# Mutating a nanobody against a Flavobacterium DUF4907 protein

The target is a DUF4907 domain-containing protein from Flavobacterium: MTTKINNYYRCIKLYSTIAVLLLLTSSCNTKQTNAPQSTVYRAGSGFGYSISIKGKLLIKQDFIPGIEGNTAFCDSLDAVKVSNCVIDKIKHKQMPGITQQDLDSLKIKTKC

The starting nanobody, numbered sequentially along its chain like the target: EVQLVESGGGLVQAGGSLRLSCVASGITFDITLLAWYRQPPGNERDWVATILDEIIFEADSVKGRFTVSRDNAKNTLYLQMNSLEPEDTATYYCWDKQNSIWGQGTLVTVSS

Predicted structure:
């Protein structure tokens, strides 16, 4: 419950250990927040996203959700928009799925 | 290969309770999003509840009456159904998002 401010301050503190080979930045404590976190990554010829909570991967989405077929996101911005929509649904206790209406509202490109 | 098998359906009087089980076989330790759906006779499949790791989402029509849980040691998803109404009559399915796998379903009939 009280961890989100602590995560920010911990990241700032690492500032002074500059250009050291940063071995201590791997697996840093930012994974330990209770808030959902998204990561956008390259998936095939396009982009996908993953969502983690407390450092545990809960959703891995390589293709645009809510449509037929296995089409990755055309660009990383669209993956960010959809992943943020899913995070918002999780935070509001709504079903964490994406409908065609959601894609239309977010103006997601479905043909690359 | 992952398979899902539902059980626990049957005939129950209105106001009664049932507990459904969905046993997963194969390598299921990474399954983080599991859901219950139901298909009333002659209708489309409707979402009932989802468990995303330890976060629970419920359809408005079942809030306060149904409880979803999971037992990872037994690879089992549960649906505790209380205060059953005739409108709850349906074939109940479990769904694994990660593997896109449905169970075969278990019939629940609620009589007046």

All structures and outcomes here are computed predictions, not experimental measurements.

## 1. T32V+L52N+F57M

The starting nanobody is our first reference. Its T32, in CDR1, touches target L58 and hydrogen-bonds to that residue's backbone. In CDR2, L52 lies against target L58, I59 and I90, and F57 against target I90, K93, Q94 and P96. Should we expect T32V+L52N+F57M to leave binding intact, or change it?

Result: Predicted binding changes greatly for the worse, and the reference stays.

The mutant has no reliable modelled placement on the target. Valine lacks threonine's hydroxyl, and asparagine brings a polar group to a greasy patch. Either could be costly, but no single mutation can be blamed.

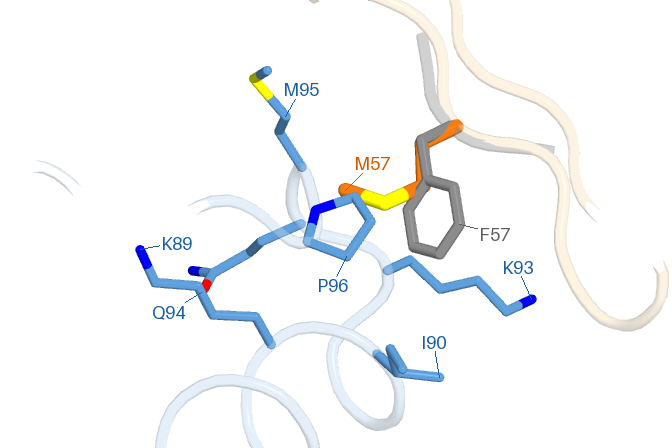
F57M, overlaid on the earlier pose near target I90, K93, Q94 and P96, with the old side chain gray, the new one orange and target residues blue. Throughout, dashed lines are the polar contacts of just the one model drawn; the discussion ignores those that don't recur across predictions.

## 2. I31D

The nanobody's I31, in CDR1, has no consistent contact with the target. What does I31D do to binding strength?

Result: Predicted strength is essentially unaffected, so the mutation is not kept.

D31 forms a salt bridge with target K56, while the nanobody's D53 stops packing against that lysine. The gain and loss may cancel.

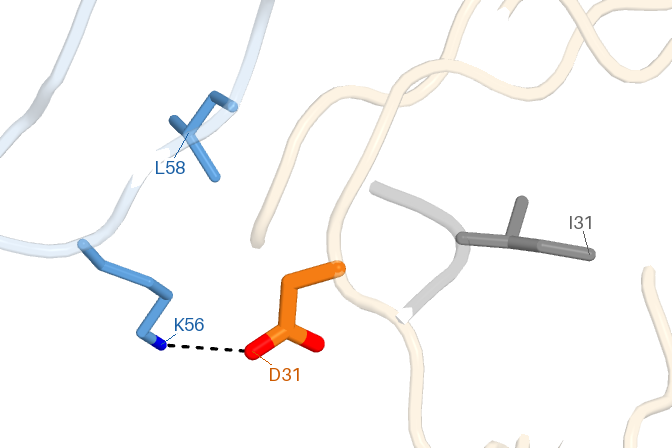
I31D near target K56 and L58, with the old binder overlaid on the new pose.

## 3. L33M+F57M+K97Y+Q98L

In CDR1, L33 only grazes target P96, while CDR2's F57 covers target I90, K93, Q94 and P96. In CDR3, K97 hydrogen-bonds to target Q61 and Q98 has no lasting contact. Is L33M+F57M+K97Y+Q98L a gain or a loss for binding?

Result: A predicted gain, and this mutant becomes the reference.

The nanobody shifts position. M33 reaches target I59, I90 and P96, M57 meets target K93 and P96, and Y97 also rests on that proline. L98 lies along the target strand from L57 to K60, with a backbone-to-backbone hydrogen bond to L58. The broader hydrophobic contact probably outweighs the loss of the salt bridge between nanobody D53 and target K56, though the mutations share the credit.

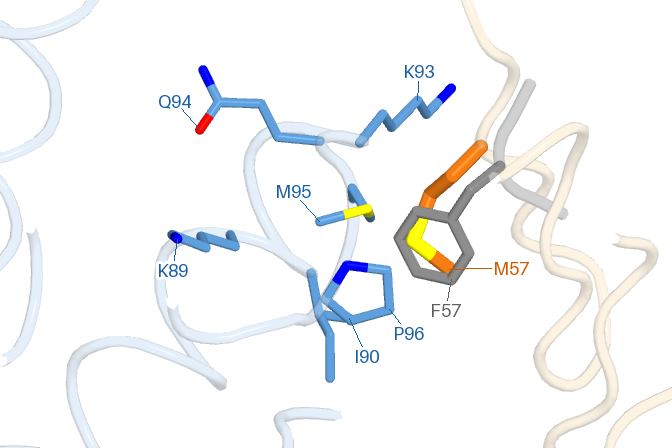
F57M beside target I90, K93, Q94 and P96.

## 4. S100K

S100, in the nanobody's CDR3, makes no regular contact with the target. Is S100K likely to hurt the interaction?

Result: No, it is predicted to help, and K100 joins the reference.

K100 hydrogen-bonds to the backbone of target K60, plausibly because lysine reaches where serine cannot. Elsewhere, the nanobody's M33 picks up target L58, and its D53 forms a salt bridge with target K54.

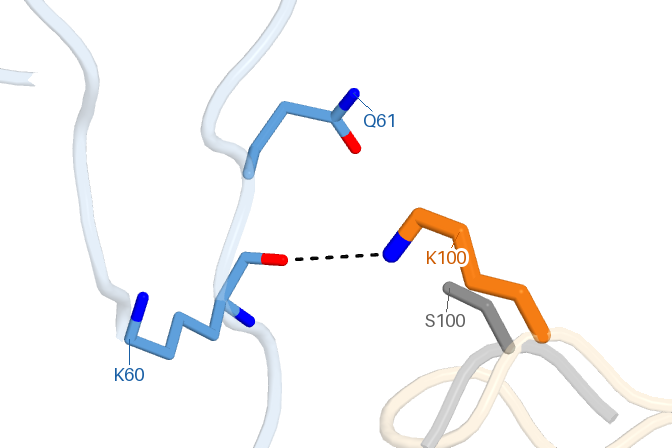
S100K beside target K60 and Q61.

## 5. T50S+L52I+I56V+Y97R

The nanobody's T50 (CDR2) and Y97 both rest on target P96. Its L52 touches target I53, L58 and I90, and its I56 brushes target K93. Does T50S+L52I+I56V+Y97R hurt or help?

Result: It hurts predicted binding badly, and the reference stands.

S50 loses its contact, I52 keeps only target I90, V56 still brushes target K93, and R97 moves to target I59. The nanobody's W47 and M57 also let go of target P96, and M33 loses target L58. Uncovering the proline is a likely cause, though the mutations cannot be separated.

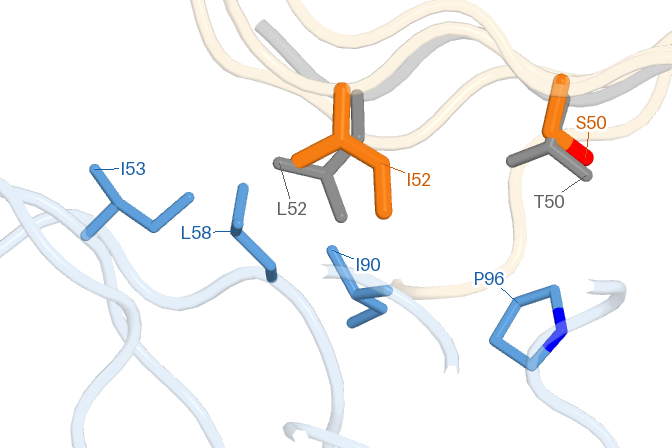
L52I and T50S with target I53, L58, I90 and P96.

## 6. I56V+L98K+K100P

In the reference, I56 skims target K93, L98 lies along target L57, L58 and I59, and K100 bonds to the backbone of target K60. Should I56V+L98K+K100P preserve binding, or change it?

Result: The prediction is a large change for the worse, so none is kept.

The pose moves. K98 leaves the hydrophobic stretch to hydrogen-bond with target K60 and Q61, P100 only grazes target I67, and V56 still skims target K93. Proline cannot donate a hydrogen bond, and the new polar contacts at 98 seem a poor substitute for leucine's packing.

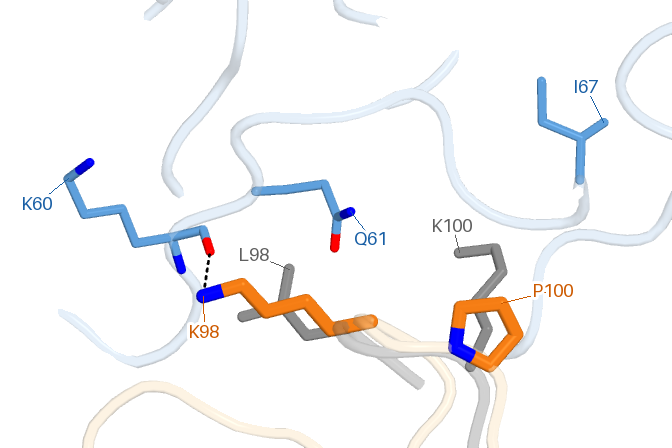
L98K and K100P near target K60, Q61 and I67, with the old binder overlaid on the new pose.

## 7. D30Y

The nanobody's D30, in CDR1, makes only glancing contact with target K56. How does D30Y affect binding strength?

Result: Predicted strength decreases sharply, and D30 stays.

Y30 finds no stable partner, and the contacts do not explain so large a drop. Losing a negative charge near a lysine-rich surface is one possibility.

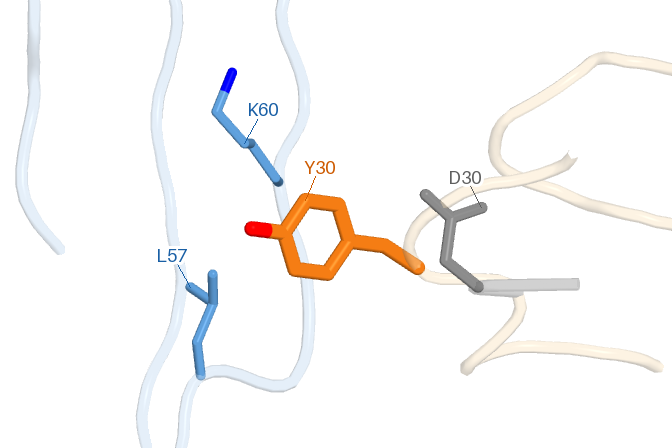
D30Y near target L57 and K60, with the old binder overlaid on the new pose.

## 8. Y97D

The nanobody's Y97 sits against target P96. Would Y97D be a gain or a loss?

Result: A heavy predicted loss, leaving the reference unchanged.

D97 hardly reaches target L58 and I59. The nanobody's M33 and L98 lose their packing on target L58, and W47 comes off target P96, although D53 regains its salt bridge to target K56. Aromatic rings pack well against proline, and a short, charged side chain probably cannot support this hydrophobic cluster.

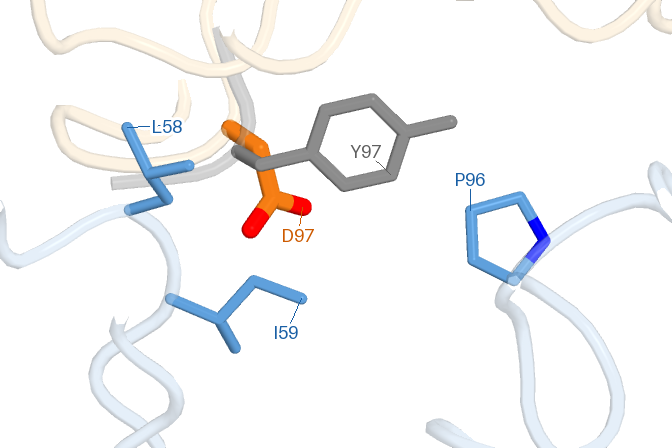
Y97D with target L58, I59 and P96.

## 9. L52V

The nanobody's L52 contacts target I53, L58 and I90. Is L52V likely to harm the interaction?

Result: No, the modelled interaction improves, and V52 enters the reference.

V52 retains only target L58, so added contact is not the explanation. A smaller hydrophobic side chain may let its neighbours settle more comfortably.

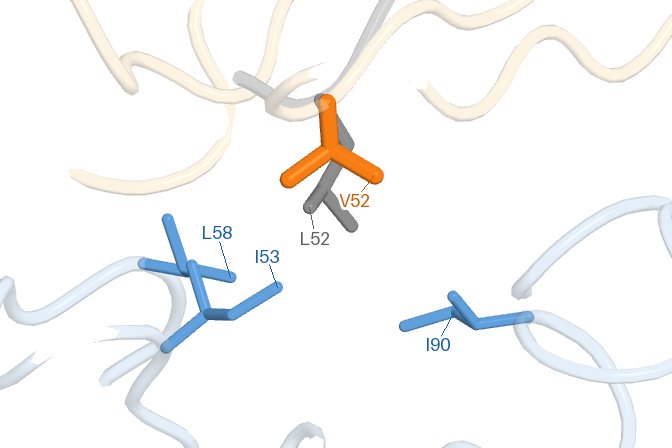
L52V with target I53, L58 and I90.

## 10. M57F

The nanobody's M57 touches target I90, K93 and P96. Does M57F, a return to the starting residue, help or hurt?

Result: It hurts predicted binding considerably, so M57 remains.

F57 touches target K93 and Q94 but misses I90 and P96, and the nanobody's W47 loses that proline too. Phenylalanine reached both in the starting design, so the preference for flexible methionine probably depends on the present pose and neighbours.

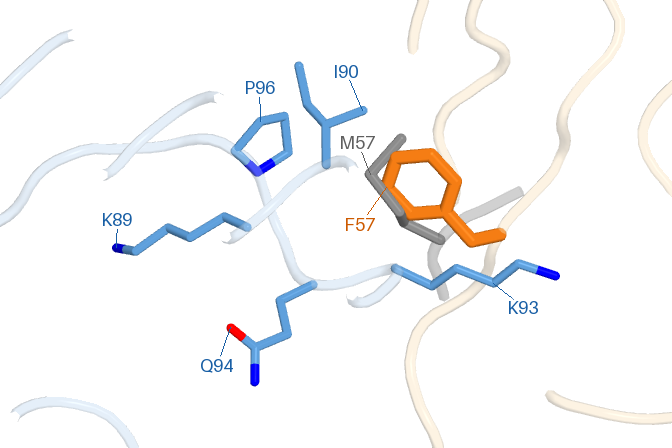
M57F with target I90, K93, Q94 and P96.

## 11. T28F+I31F+L98F

In CDR1, T28 has no persistent contact, while I31 now leans on target K54 and K56. L98 runs along target L57 to I59, backbone bonded to L58. Do we expect T28F+I31F+L98F to leave binding intact, or alter it?

Result: It alters predicted binding much for the worse, and is dropped.

F28 finds no partner, F31 moves to target L57, and F98 shifts to target K60 and Q61 without the backbone bond. The nanobody's M33 also loses target L58 and I90. The rings may be too bulky to lie along the strand, though none is tested alone.

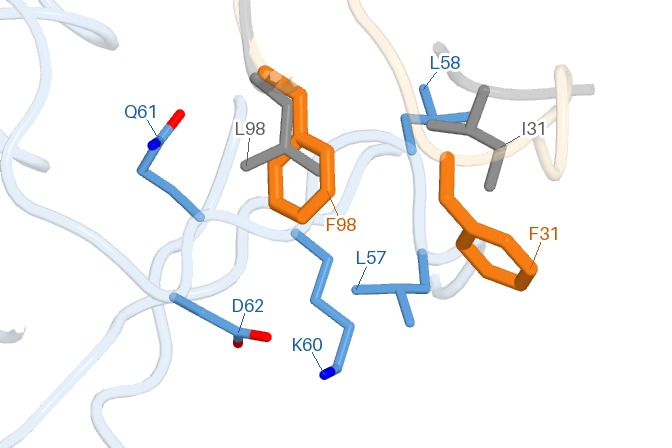
L98F and I31F near target L57, L58, K60 and Q61, with the old binder overlaid on the new pose.

## 12. M33Y

The nanobody's M33 nestles among target L58, I59, I90 and P96. What is the impact of M33Y on binding strength?

Result: Computed strength falls steeply, and the reference keeps M33.

No dependable pose emerges. A large, rigid ring with a polar tip probably does not fit this hydrophobic space.

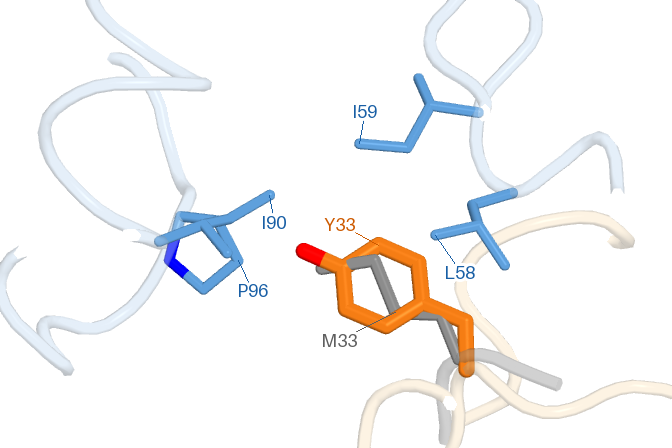
M33Y with target L58, I59, I90 and P96.

## 13. M33I

Here the same methionine, which links target L58 and I59 to I90 and P96, becomes isoleucine. Is M33I a gain or a loss?

Result: A large predicted loss, so M33 stays again.

This pose is also uncertain. Isoleucine is hydrophobic but shorter and branched, which suggests that the site needs methionine's reach and flexibility.

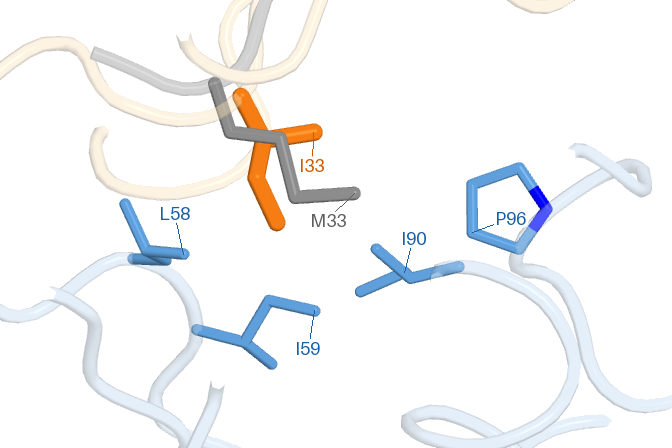
M33I overlaid on the earlier pose, with target L58, I59, I90 and P96.

## 14. E58T

The nanobody's E58, in CDR2, just brushes target K93. Is E58T likely to weaken the interaction?

Result: No, the predicted interaction stays about the same, and E58 is retained.

T58 makes no lasting contact. The glutamate's faint touch apparently contributes little.

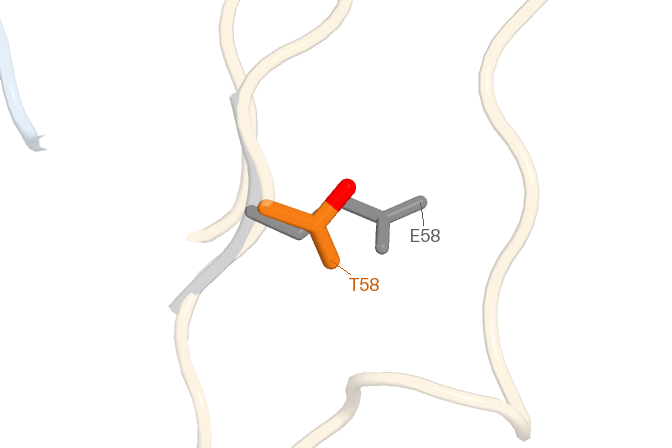
E58T, with no target residue close enough to be drawn.

## 15. F29V+I31D+T32H

In the reference's CDR1, F29 and T32 have no settled contact, while I31 rests against target K54 and K56. Does F29V+I31D+T32H hurt or help?

Result: It helps predicted binding, and all three are carried forward.

D31 forms a salt bridge with target K56, H32 grazes target L58, and V29 stays clear. The nanobody's V52 also gains target I53. I31D was neutral on the starting design, where D53 already paired with target K56. D53 now pairs with target K54, so each acid has its own lysine. That may explain the gain, but the other two mutations could contribute.

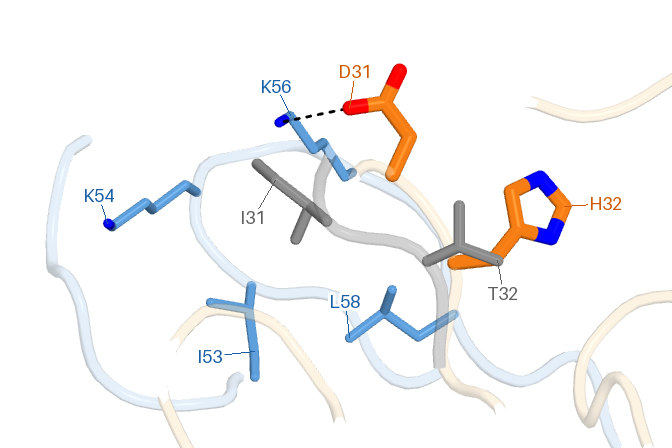
I31D and T32H with target I53, K54, K56 and L58.

## 16. D30E+H32Q+E58Y+N99H

The nanobody's D30 and N99 (CDR3) now have no consistent contact, while H32 skims target L58 and E58 skims target K93. Should D30E+H32Q+E58Y+N99H leave binding intact, or change it?

Result: Predicted binding is left about intact, and the reference stands.

Q32 lightly touches target L57 and L58, and the other new residues find no partner. The nanobody's V52 loses target I53 and M57 loses target I90, at little apparent cost. The mutated positions seem peripheral, and E30 preserves the charge that D30Y removed.

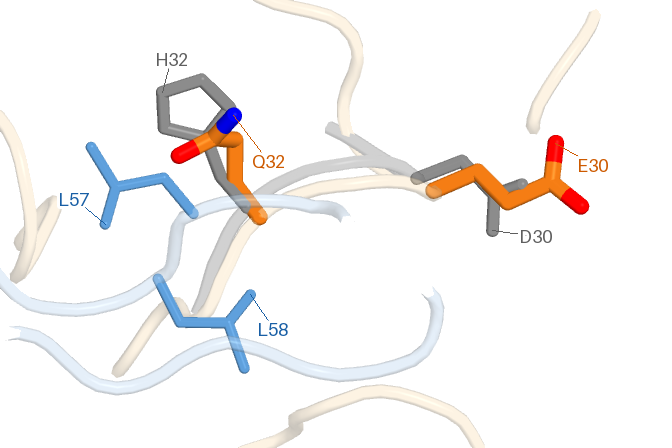
H32Q and D30E near target L57 and L58.

## 17. D53E

The nanobody's D53 touches target I53 and K54, forming a salt bridge with the lysine. How does D53E affect binding strength?

Result: Predicted strength is virtually unchanged, so D53 stays.

The longer E53 still touches target I53 and bridges to both K54 and K56. The extra bridge may add little because the nanobody's D31 already pairs with target K56.

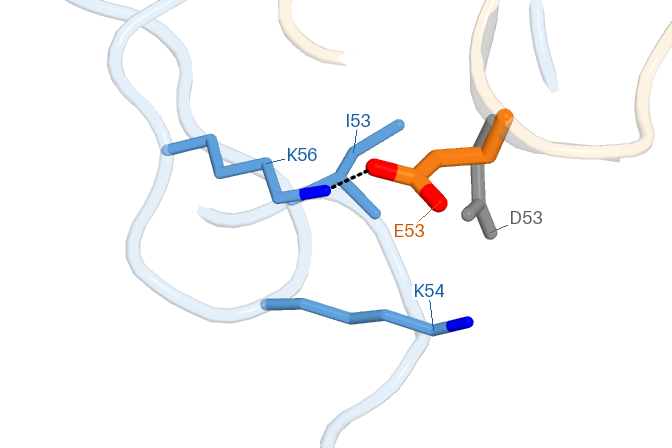
D53E with target I53, K54 and K56.

## What this target wants

The best design is mutant 15, which carries F29V+I31D+T32H+L33M+L52V+F57M+K97Y+Q98L+S100K. It has a confidently modelled interface and is predicted to bind far better than the start.

Its sequence: EVQLVESGGGLVQAGGSLRLSCVASGITVDDHMLAWYRQPPGNERDWVATIVDEIIMEADSVKGRFTVSRDNAKNTLYLQMNSLEPEDTATYYCWDYLNKIWGQGTLVTVSS

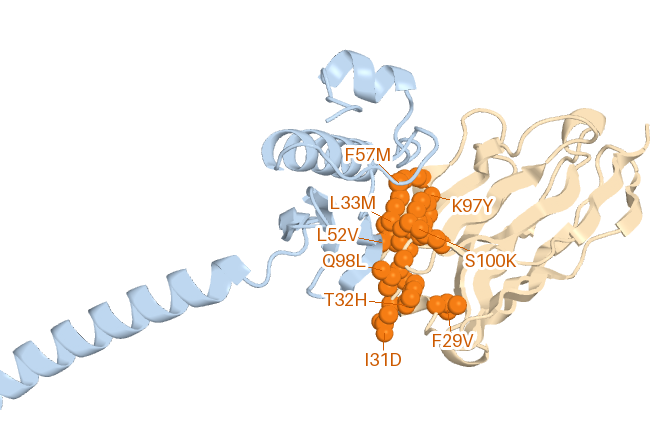
The final complex, with the target pale blue, the binder pale orange and side chains that differ from the start as orange spheres.

The predictions favor a closely fitted hydrophobic centre over target L58, I59, I90 and P96. On the nanobody, that means flexible methionines at 33 and 57, a small valine at 52 and a tyrosine at 97 against the proline, with T50 and framework W47 alongside.

Along the target's strand, they favor leucine at nanobody position 98, backbone bonded to target L58, and lysine at 100, reaching the backbone of target K60. At the edge, acids at nanobody positions 31 and 53 suit target K56 and K54, and either aspartate or glutamate serves at 53.

The predictions argue against tyrosine at nanobody position 30, tyrosine or isoleucine at 33, phenylalanine at 57 in this pose, and aspartate at 97. Arginine at 97 and lysine or phenylalanine at 98 also look unpromising, though they appear only in combinations. Across these mutants, shape seems to matter more than the sheer amount of contact.